The target is a type II secretion system protein E domain-containing protein from Bacillaceae bacteria: MDCYSCIYITSPTGSGKTTTLYTLLQSILEENSFQTITLEDPVEKDIDDILQVQVNEKAGITYQTGLKAALRHDPDIIMIGEIRDRFTAQFAFDASLTGHLVLSTLHAGNAQGTIQRLLEMGITNTDMKQSLIAVAAQQLIPVSTNHQTTRRAAILEMLDGTTLENVLDSGGLQSTDHFHTFDHLRKKAFAHGFISDKTFWAFGSQT

The starting binder is a nanobody: DVQLQASGGGSVQAGGSLRLSCVASQNILSFIRMGWYRQVPGSQRERVALIFKVGTKYAGSVEGRFTISRDNAKNSIYLQMNNLKPEDSAVYYCRAMSLRIYWGQGTQVTVSS

Modelled complex:
Amino acid sequence: MDCYSCIYITSPTGSGKTTTLYTLLQSILEENSFQTITLEDPVEKDIDDILQVQVNEKAGITYQTGLKAALRHDPDIIMIGEIRDRFTAQFAFDASLTGHLVLSTLHAGNAQGTIQRLLEMGITNTDMKQSLIAVAAQQLIPVSTNHQTTRRAAILEMLDGTTLENVLDSGGLQSTDHFHTFDHLRKKAFAHGFISDKTFWAFGSQT
Amino acid sequence: DVQLQASGGGSVQAGGSLRLSCVASQNILSFIRMGWYRQVPGSQRERVALIFKVGTKYAGSVEGRFTISRDNAKNSIYLQMNNLKPEDSAVYYCRAMSLRIYWGQGTQVTVSS
Repeated sequence: MDCYSCIYITSPTGSGKTTTLYTLLQSILEENSFQTITLEDPVEKDIDDILQVQVNEKAGITYQTGLKAALRHDPDIIMIGEIRDRFTAQFAFDASLTGHLVLSTLHAGNAQGTIQRLLEMGITNTDMKQSLIAVAAQQLIPVSTNHQTTRRAAILEMLDGTTLENVLDSGGLQSTDHFHTFDHLRKKAFAHGFISDKTFWAFGSQT
Repeated sequence: DVQLQASGGGSVQAGGSLRLSCVASQNILSFIRMGWYRQVPGSQRERVALIFKVGTKYAGSVEGRFTISRDNAKNSIYLQMNNLKPEDSAVYYCRAMSLRIYWGQGTQVTVSS
């Protein structure tokens, strides 16, 4: 595996991707002292001992200017709050090739959709093979708790390792891949009684 | 578990050369960055040289004199240190980074006037 620089967390609206991104970053930081810079719009949670930069267009702090400034600090980790355009996507992959761990989010429906979004933003399969560690696509589903209080749980499609390599090589999932799609995860949760019939059909195979 | 074994330190007169080696217990292409750091007693470790998938980076004080390289078949990185100065005397550590940070044991470099 020649590529170890980018992790993307993707979701439909309201699926908790920012919370998951913070949790992942904090987990990485608990293990080691990484020099870390973030660029966020806005900063939602203070994290000790890292530099969190908030976008402020009135002050001239954009994703573009902030990312360029972050690279001058030569950080170990760059967290980009969200990739919304081709420039930011290309910046993330360029940084990953020059020795930065890049964590970010983007809007996509599932893990394969994330790959397609990156291709549409001009990121090549070669670039992704060289730098993409993992894609985690997330949905929050309501779970039954004593039939009175709805808790929400995350289900994740994870593209990493060999499965990710195969998707990048072939352009899609193969039947021999041991990959748990959102549809499969919802069916498993339904079969075990964790989600209601209404919830199952609200997120189900109609997409 | 990742292990890094640094070696090649020693004593040399100013103007001399040394070559440091760092052998990893796994494929070094799996790391996001590797590099050499040095530490003088009572000071923080300072970054000396970094090597990435694409390119290298050096501290200003060593640029033009030191060269970082790698041998993927031997799972090793190297630091060729030329035109050594007394200020280069330190314990040198190799570092590898993935989702975790790994340090080698230090190797002493001593440059005498």

Residues are numbered sequentially along each chain, without antibody numbering. Every structure and outcome here is a computational prediction, unchecked by experiment.

The site centres on two target loops, one carrying the acidic D74 and D76, the other G99 and H100. Nearby lie the target's L97, T98 and L101, its N-terminal residues, and a loop bearing N32 and F34. The binder starts with R33, R47, K57 and R95 paired with the aspartates, while its I32, F52, M97, L99 and I101 provide nonpolar contact. Mutations are always in the binder, and each mutant is compared with the parent sequence, the best design up to that point.

Is S30Q/I32P tolerated without loss of affinity? No, predicted affinity falls sharply, and no reliable pose emerges. In CDR1, S30 only grazes target M1, whereas I32 rests against target Y4, S5, G99, H100 and L101. Proline shortens that side chain and constrains the backbone, making it the likelier cause, though the two mutations are not separated.

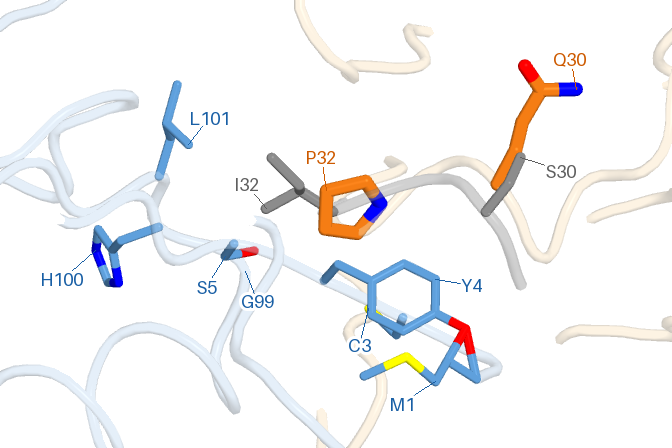
I32P and S30Q near target M1, Y4, S5, G99 and L101, with old side chains gray, new ones orange and target residues blue. Dashes in these pictures mark polar contacts in a single prediction; the text follows the consensus of the predictions, so the two can differ.

Where does R33W/K57N land relative to the parent sequence? Far below it in predicted binding, with no dependable pose. R33 in CDR1 forms salt bridges with target D74 and D76 and hydrogen-bonds to the target's G99 backbone; K57 in CDR2 also pairs with D74. Removing both charges while adding a bulky ring plausibly suits this acidic patch poorly.

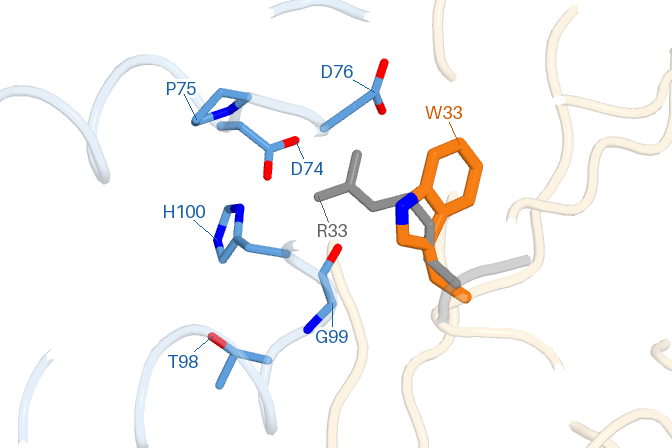
R33W, overlaid on the parent's pose, near target D74, D76 and G99.

Is R33Y/F52E worth making? Probably not; binding is predicted to fall steeply, and the binder cannot be placed with confidence. Tyrosine lacks the charge of R33, and glutamate replaces a CDR2 ring that lies against target T98 and G99. A new acid near the target's aspartates could be repelled, but either mutation may be responsible.

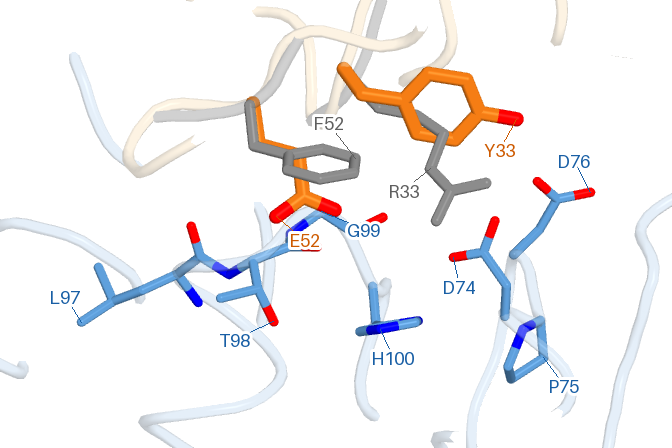
R33Y and F52E, overlaid on the parent's pose, near target D74, D76, T98 and G99.

True or false: with F52R, the binder holds the target less well than the parent sequence does. True, in the prediction. Arginine gains a salt bridge to target D74 and still touches G99, but gives up T98. Other contacts shift both ways, with binder K53 leaving target Q130 and binder L99 reaching target I133. The aromatic ring seems more useful here than another charge pair.

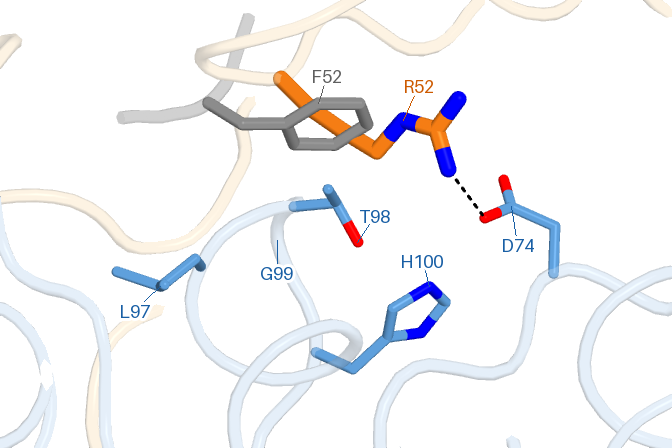
F52R near target D74, T98 and G99.

Can the binder take F31V/I32L without losing affinity? No, some is predicted to be lost. Position 31 merely trades a glancing contact with target Y4 for one with C3. L32 keeps target Y4, S5 and L101 but loses G99 and H100, and binder K53 leaves target Q130. Isoleucine's branching may fit better, although F31V could contribute.

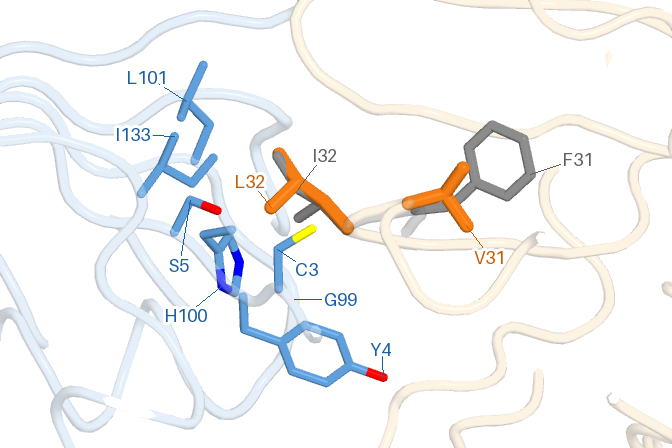
I32L and F31V near target C3, Y4, G99, H100 and L101.

Where does I101L stand against the parent sequence? Above it in predicted binding, so it is carried forward. Both side chains at this CDR3 position lie against target N32 and F34, and the modelled backbone hydrogen bond to N32 actually disappears. Leucine may sit more comfortably there, but the contacts do not explain the gain.

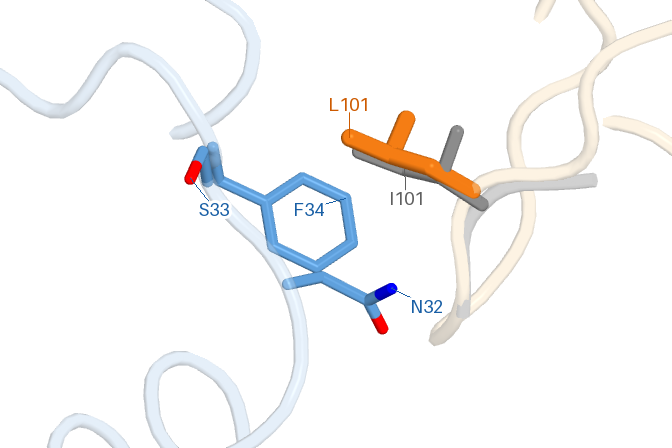
I101L beside target N32, S33 and F34.

What about K57E/L101I, is that worthwhile? Probably not; a large drop in binding is predicted. Restoring isoleucine brings back the hydrogen bond to target N32 but undoes the previous gain. Meanwhile, E57 puts a negative charge beside target D74, where lysine made a salt bridge. That repulsion probably deepens the loss, despite a new hydrogen bond from binder K53 to the target's Q130 backbone.

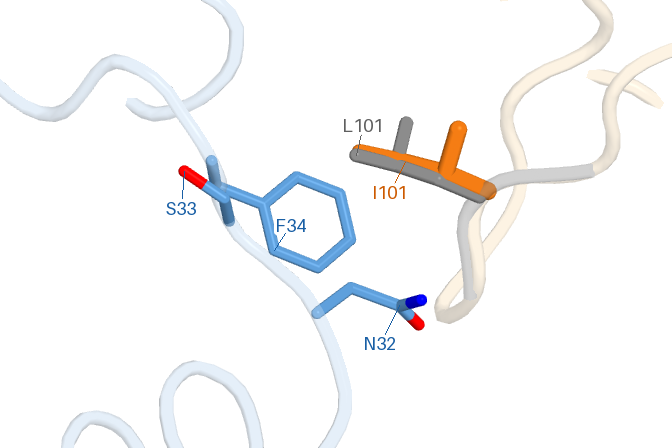
L101I beside target N32, S33 and F34.

True or false: S30L/F31T leaves the binder weaker than the parent sequence. True, and the predicted loss is large. Before and after, these CDR1 residues only brush the target's N-terminus: position 30 adds D2 to M1, and position 31 moves from C3 to Y4. Such faint contacts cannot account for the result. F31 might help shape its own loop, but neither mutant that replaces it tests this alone.

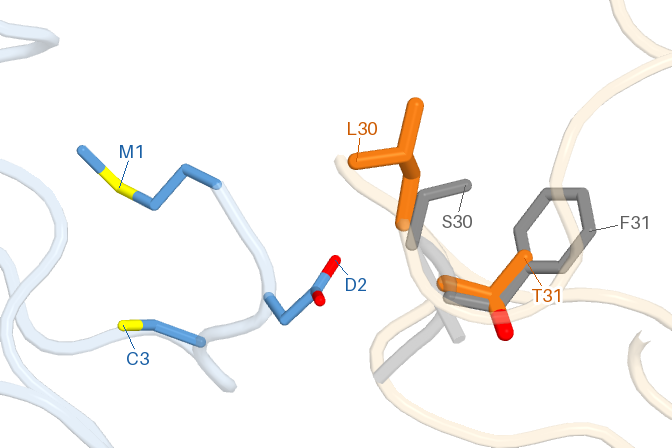
S30L and F31T near target M1, D2 and C3.

Does affinity survive N27A/R33L? No, it is predicted to drop heavily, and no trustworthy pose is found. N27 in CDR1 has no consistent target contact. R33, in the current parent, pairs with target D76 and hydrogen-bonds to the backbone at P75 and G99. Leucine's side chain can do neither, which suggests that this spot needs a suitable polar group.

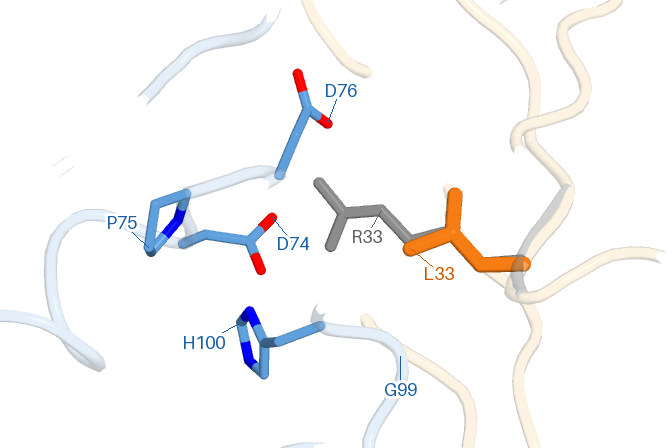
R33L, overlaid on the parent's pose, near target P75, D76 and G99.

How does I32V/R33T compare with the parent sequence? It falls far below in predicted binding, again without a settled pose. Valine trims the side chain touching target G99, H100 and L101. Threonine is polar, but may be too short to replace arginine's hydrogen bonds. With both neighbours changed, their shares of the loss are unknown.

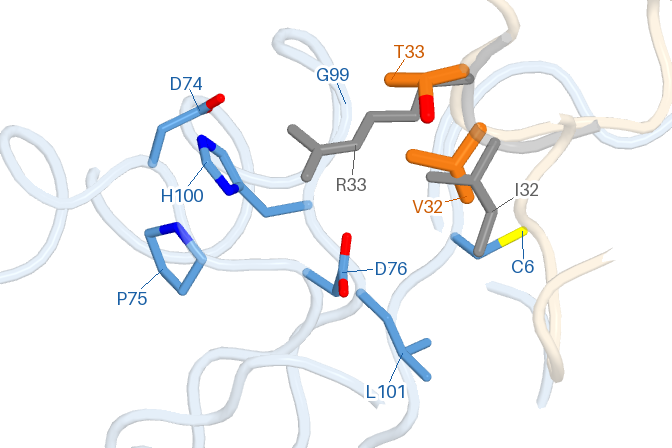
I32V and R33T, overlaid on the parent's pose, near target D76, G99, H100 and L101.

Would S30W/L99F pay off? Probably not; binding is expected to weaken greatly. W30 now leans on target Y4, as does binder I32, and F99 in CDR3 adds target I7 to its contact with target L101. These extra contacts leave the loss unexplained, though two larger rings could strain the loops that carry them.

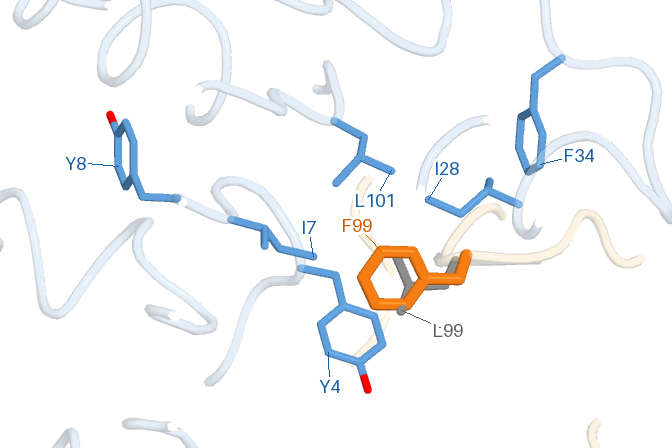
L99F among target I7, I28, F34 and L101.

True or false: with L29V/R33N, the binder no longer matches the parent sequence. False; it is predicted to bind better, and both mutations are kept. V29 in CDR1 settles against target D2, where leucine only skimmed C3. N33 gives up the links to target P75 and D76 but keeps the hydrogen bond to the G99 backbone, and binder K57 gains hydrogen bonds to target H100 and the T98 backbone. Position 33 evidently can do without a charge, perhaps because a compact amide still reaches G99. Neither mutation can claim the gain alone.

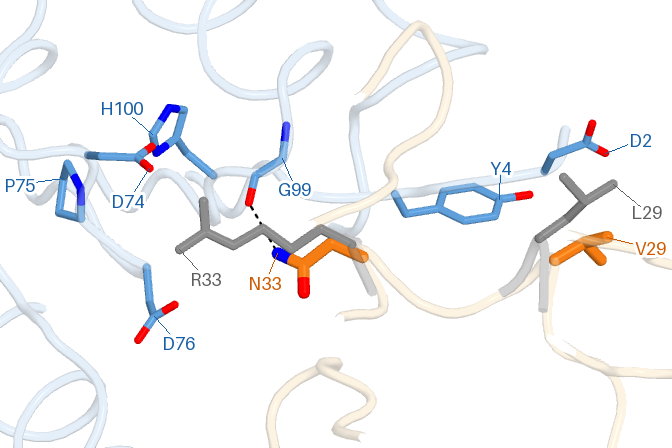
R33N and L29V near target D2, D76, G99 and H100.

Is S30T/K57R tolerated without loss of affinity? Yes, and predicted affinity even improves, making this the parent sequence. T30 has no lasting target contact, where serine grazed D2. R57 retains the salt bridge to target D74 and the hydrogen bond to the T98 backbone, but loses H100. The binder's framework R47 adds a hydrogen bond to the D74 backbone. A better arrangement around that aspartate is plausible, though S30T may also matter.

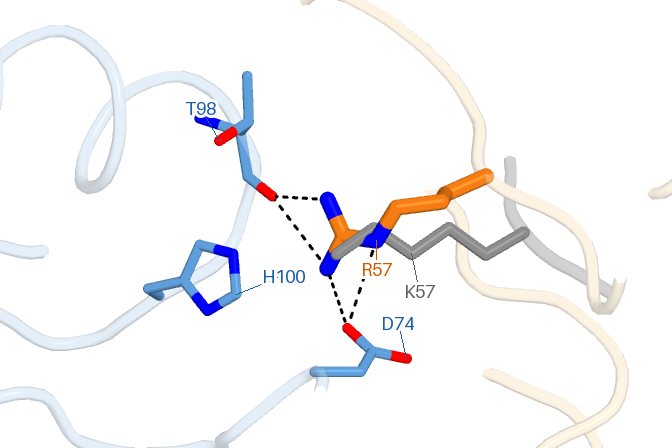
K57R near target D74, T98 and H100.

Where does L99Y land relative to the parent sequence? Below it in predicted binding. Leucine sits against target L101, whereas tyrosine leaves that partner and makes only light contact with target I28, N32 and F34. Binder I32 also loses target S5. Together with the earlier phenylalanine mutant, this suggests that an aromatic ring fits here less well than leucine.

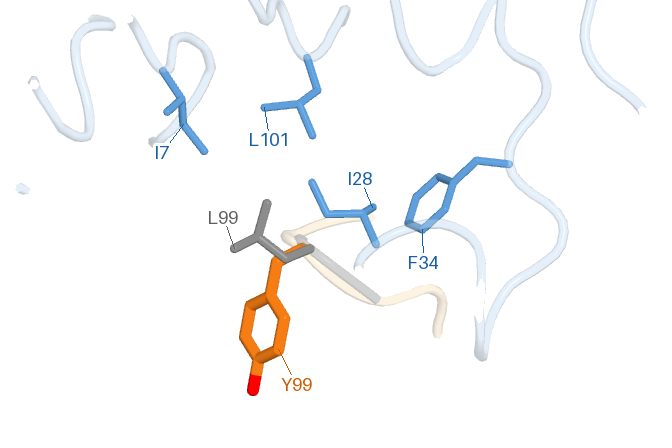
L99Y among target I7, I28, F34 and L101.

Is there a case for N33E/L99F? Probably not; predicted binding falls a long way, and no convincing pose remains. Glutamate replaces the amide that hydrogen-bonds to the target's G99 backbone and would bring negative charge near D74 and D76. F99 replaces the leucine touching target L101. Since an earlier F99 mutant kept a pose, E33 is the likelier reason for losing it, though both may weaken binding.

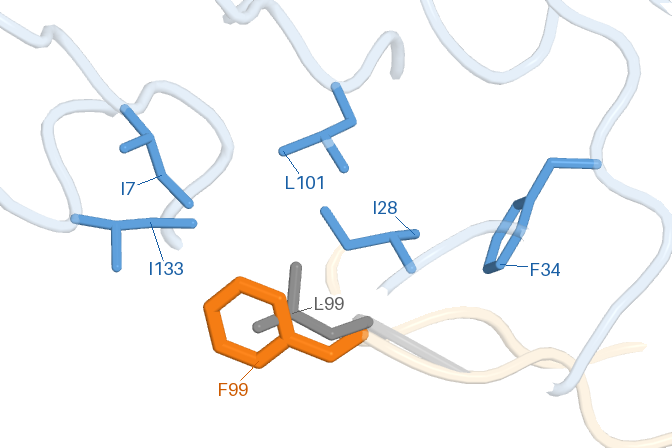
L99F, overlaid on the parent's pose, among target I7, I28, F34 and L101.

The best design overall carries L29V/S30T/R33N/K57R/I101L. It has a confidently modelled interface and is predicted to bind far better than the starting nanobody: DVQLQASGGGSVQAGGSLRLSCVASQNIVTFINMGWYRQVPGSQRERVALIFKVGTRYAGSVEGRFTISRDNAKNSIYLQMNNLKPEDSAVYYCRAMSLRLYWGQGTQVTVSS

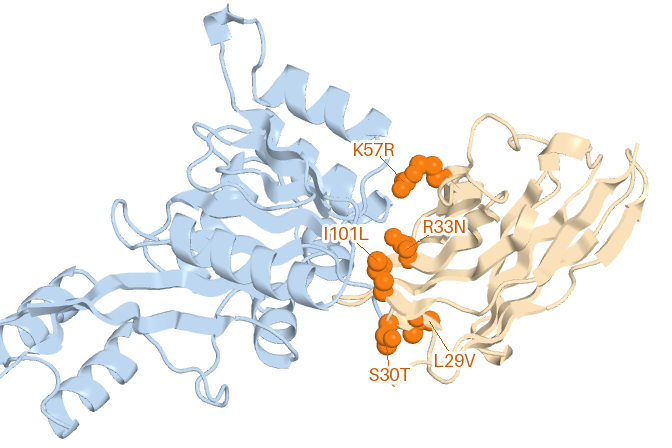
The whole final complex, with the target pale blue, the binder pale orange and side chains that differ from the start as orange spheres.

What, then, does this target want? The predictions favor positive charge facing its D74 and D76, supplied by binder R47, R57 and R95. At binder position 33 they favor a side chain that can hydrogen-bond to the target's G99 backbone, with asparagine in the best design. Binder K53 and R100 add salt bridges to target D2 and E31, although neither position is varied here.

Around these polar contacts, the predictions favor well-fitted nonpolar side chains: binder I32 against target G99 and L101, F52 against target T98 and G99, L99 against target L101, and the binder's own L101 against target N32 and F34. Binder V54 and M97, also unvaried, cover target L97 and F34 respectively.

They disfavor acids at binder positions 33, 52 and 57, aromatic rings at 33 and 99, arginine at 52, and replacing F31 or I32, though much of that evidence comes from paired mutations. An added contact or salt bridge is not, by itself, a reason to expect tighter binding.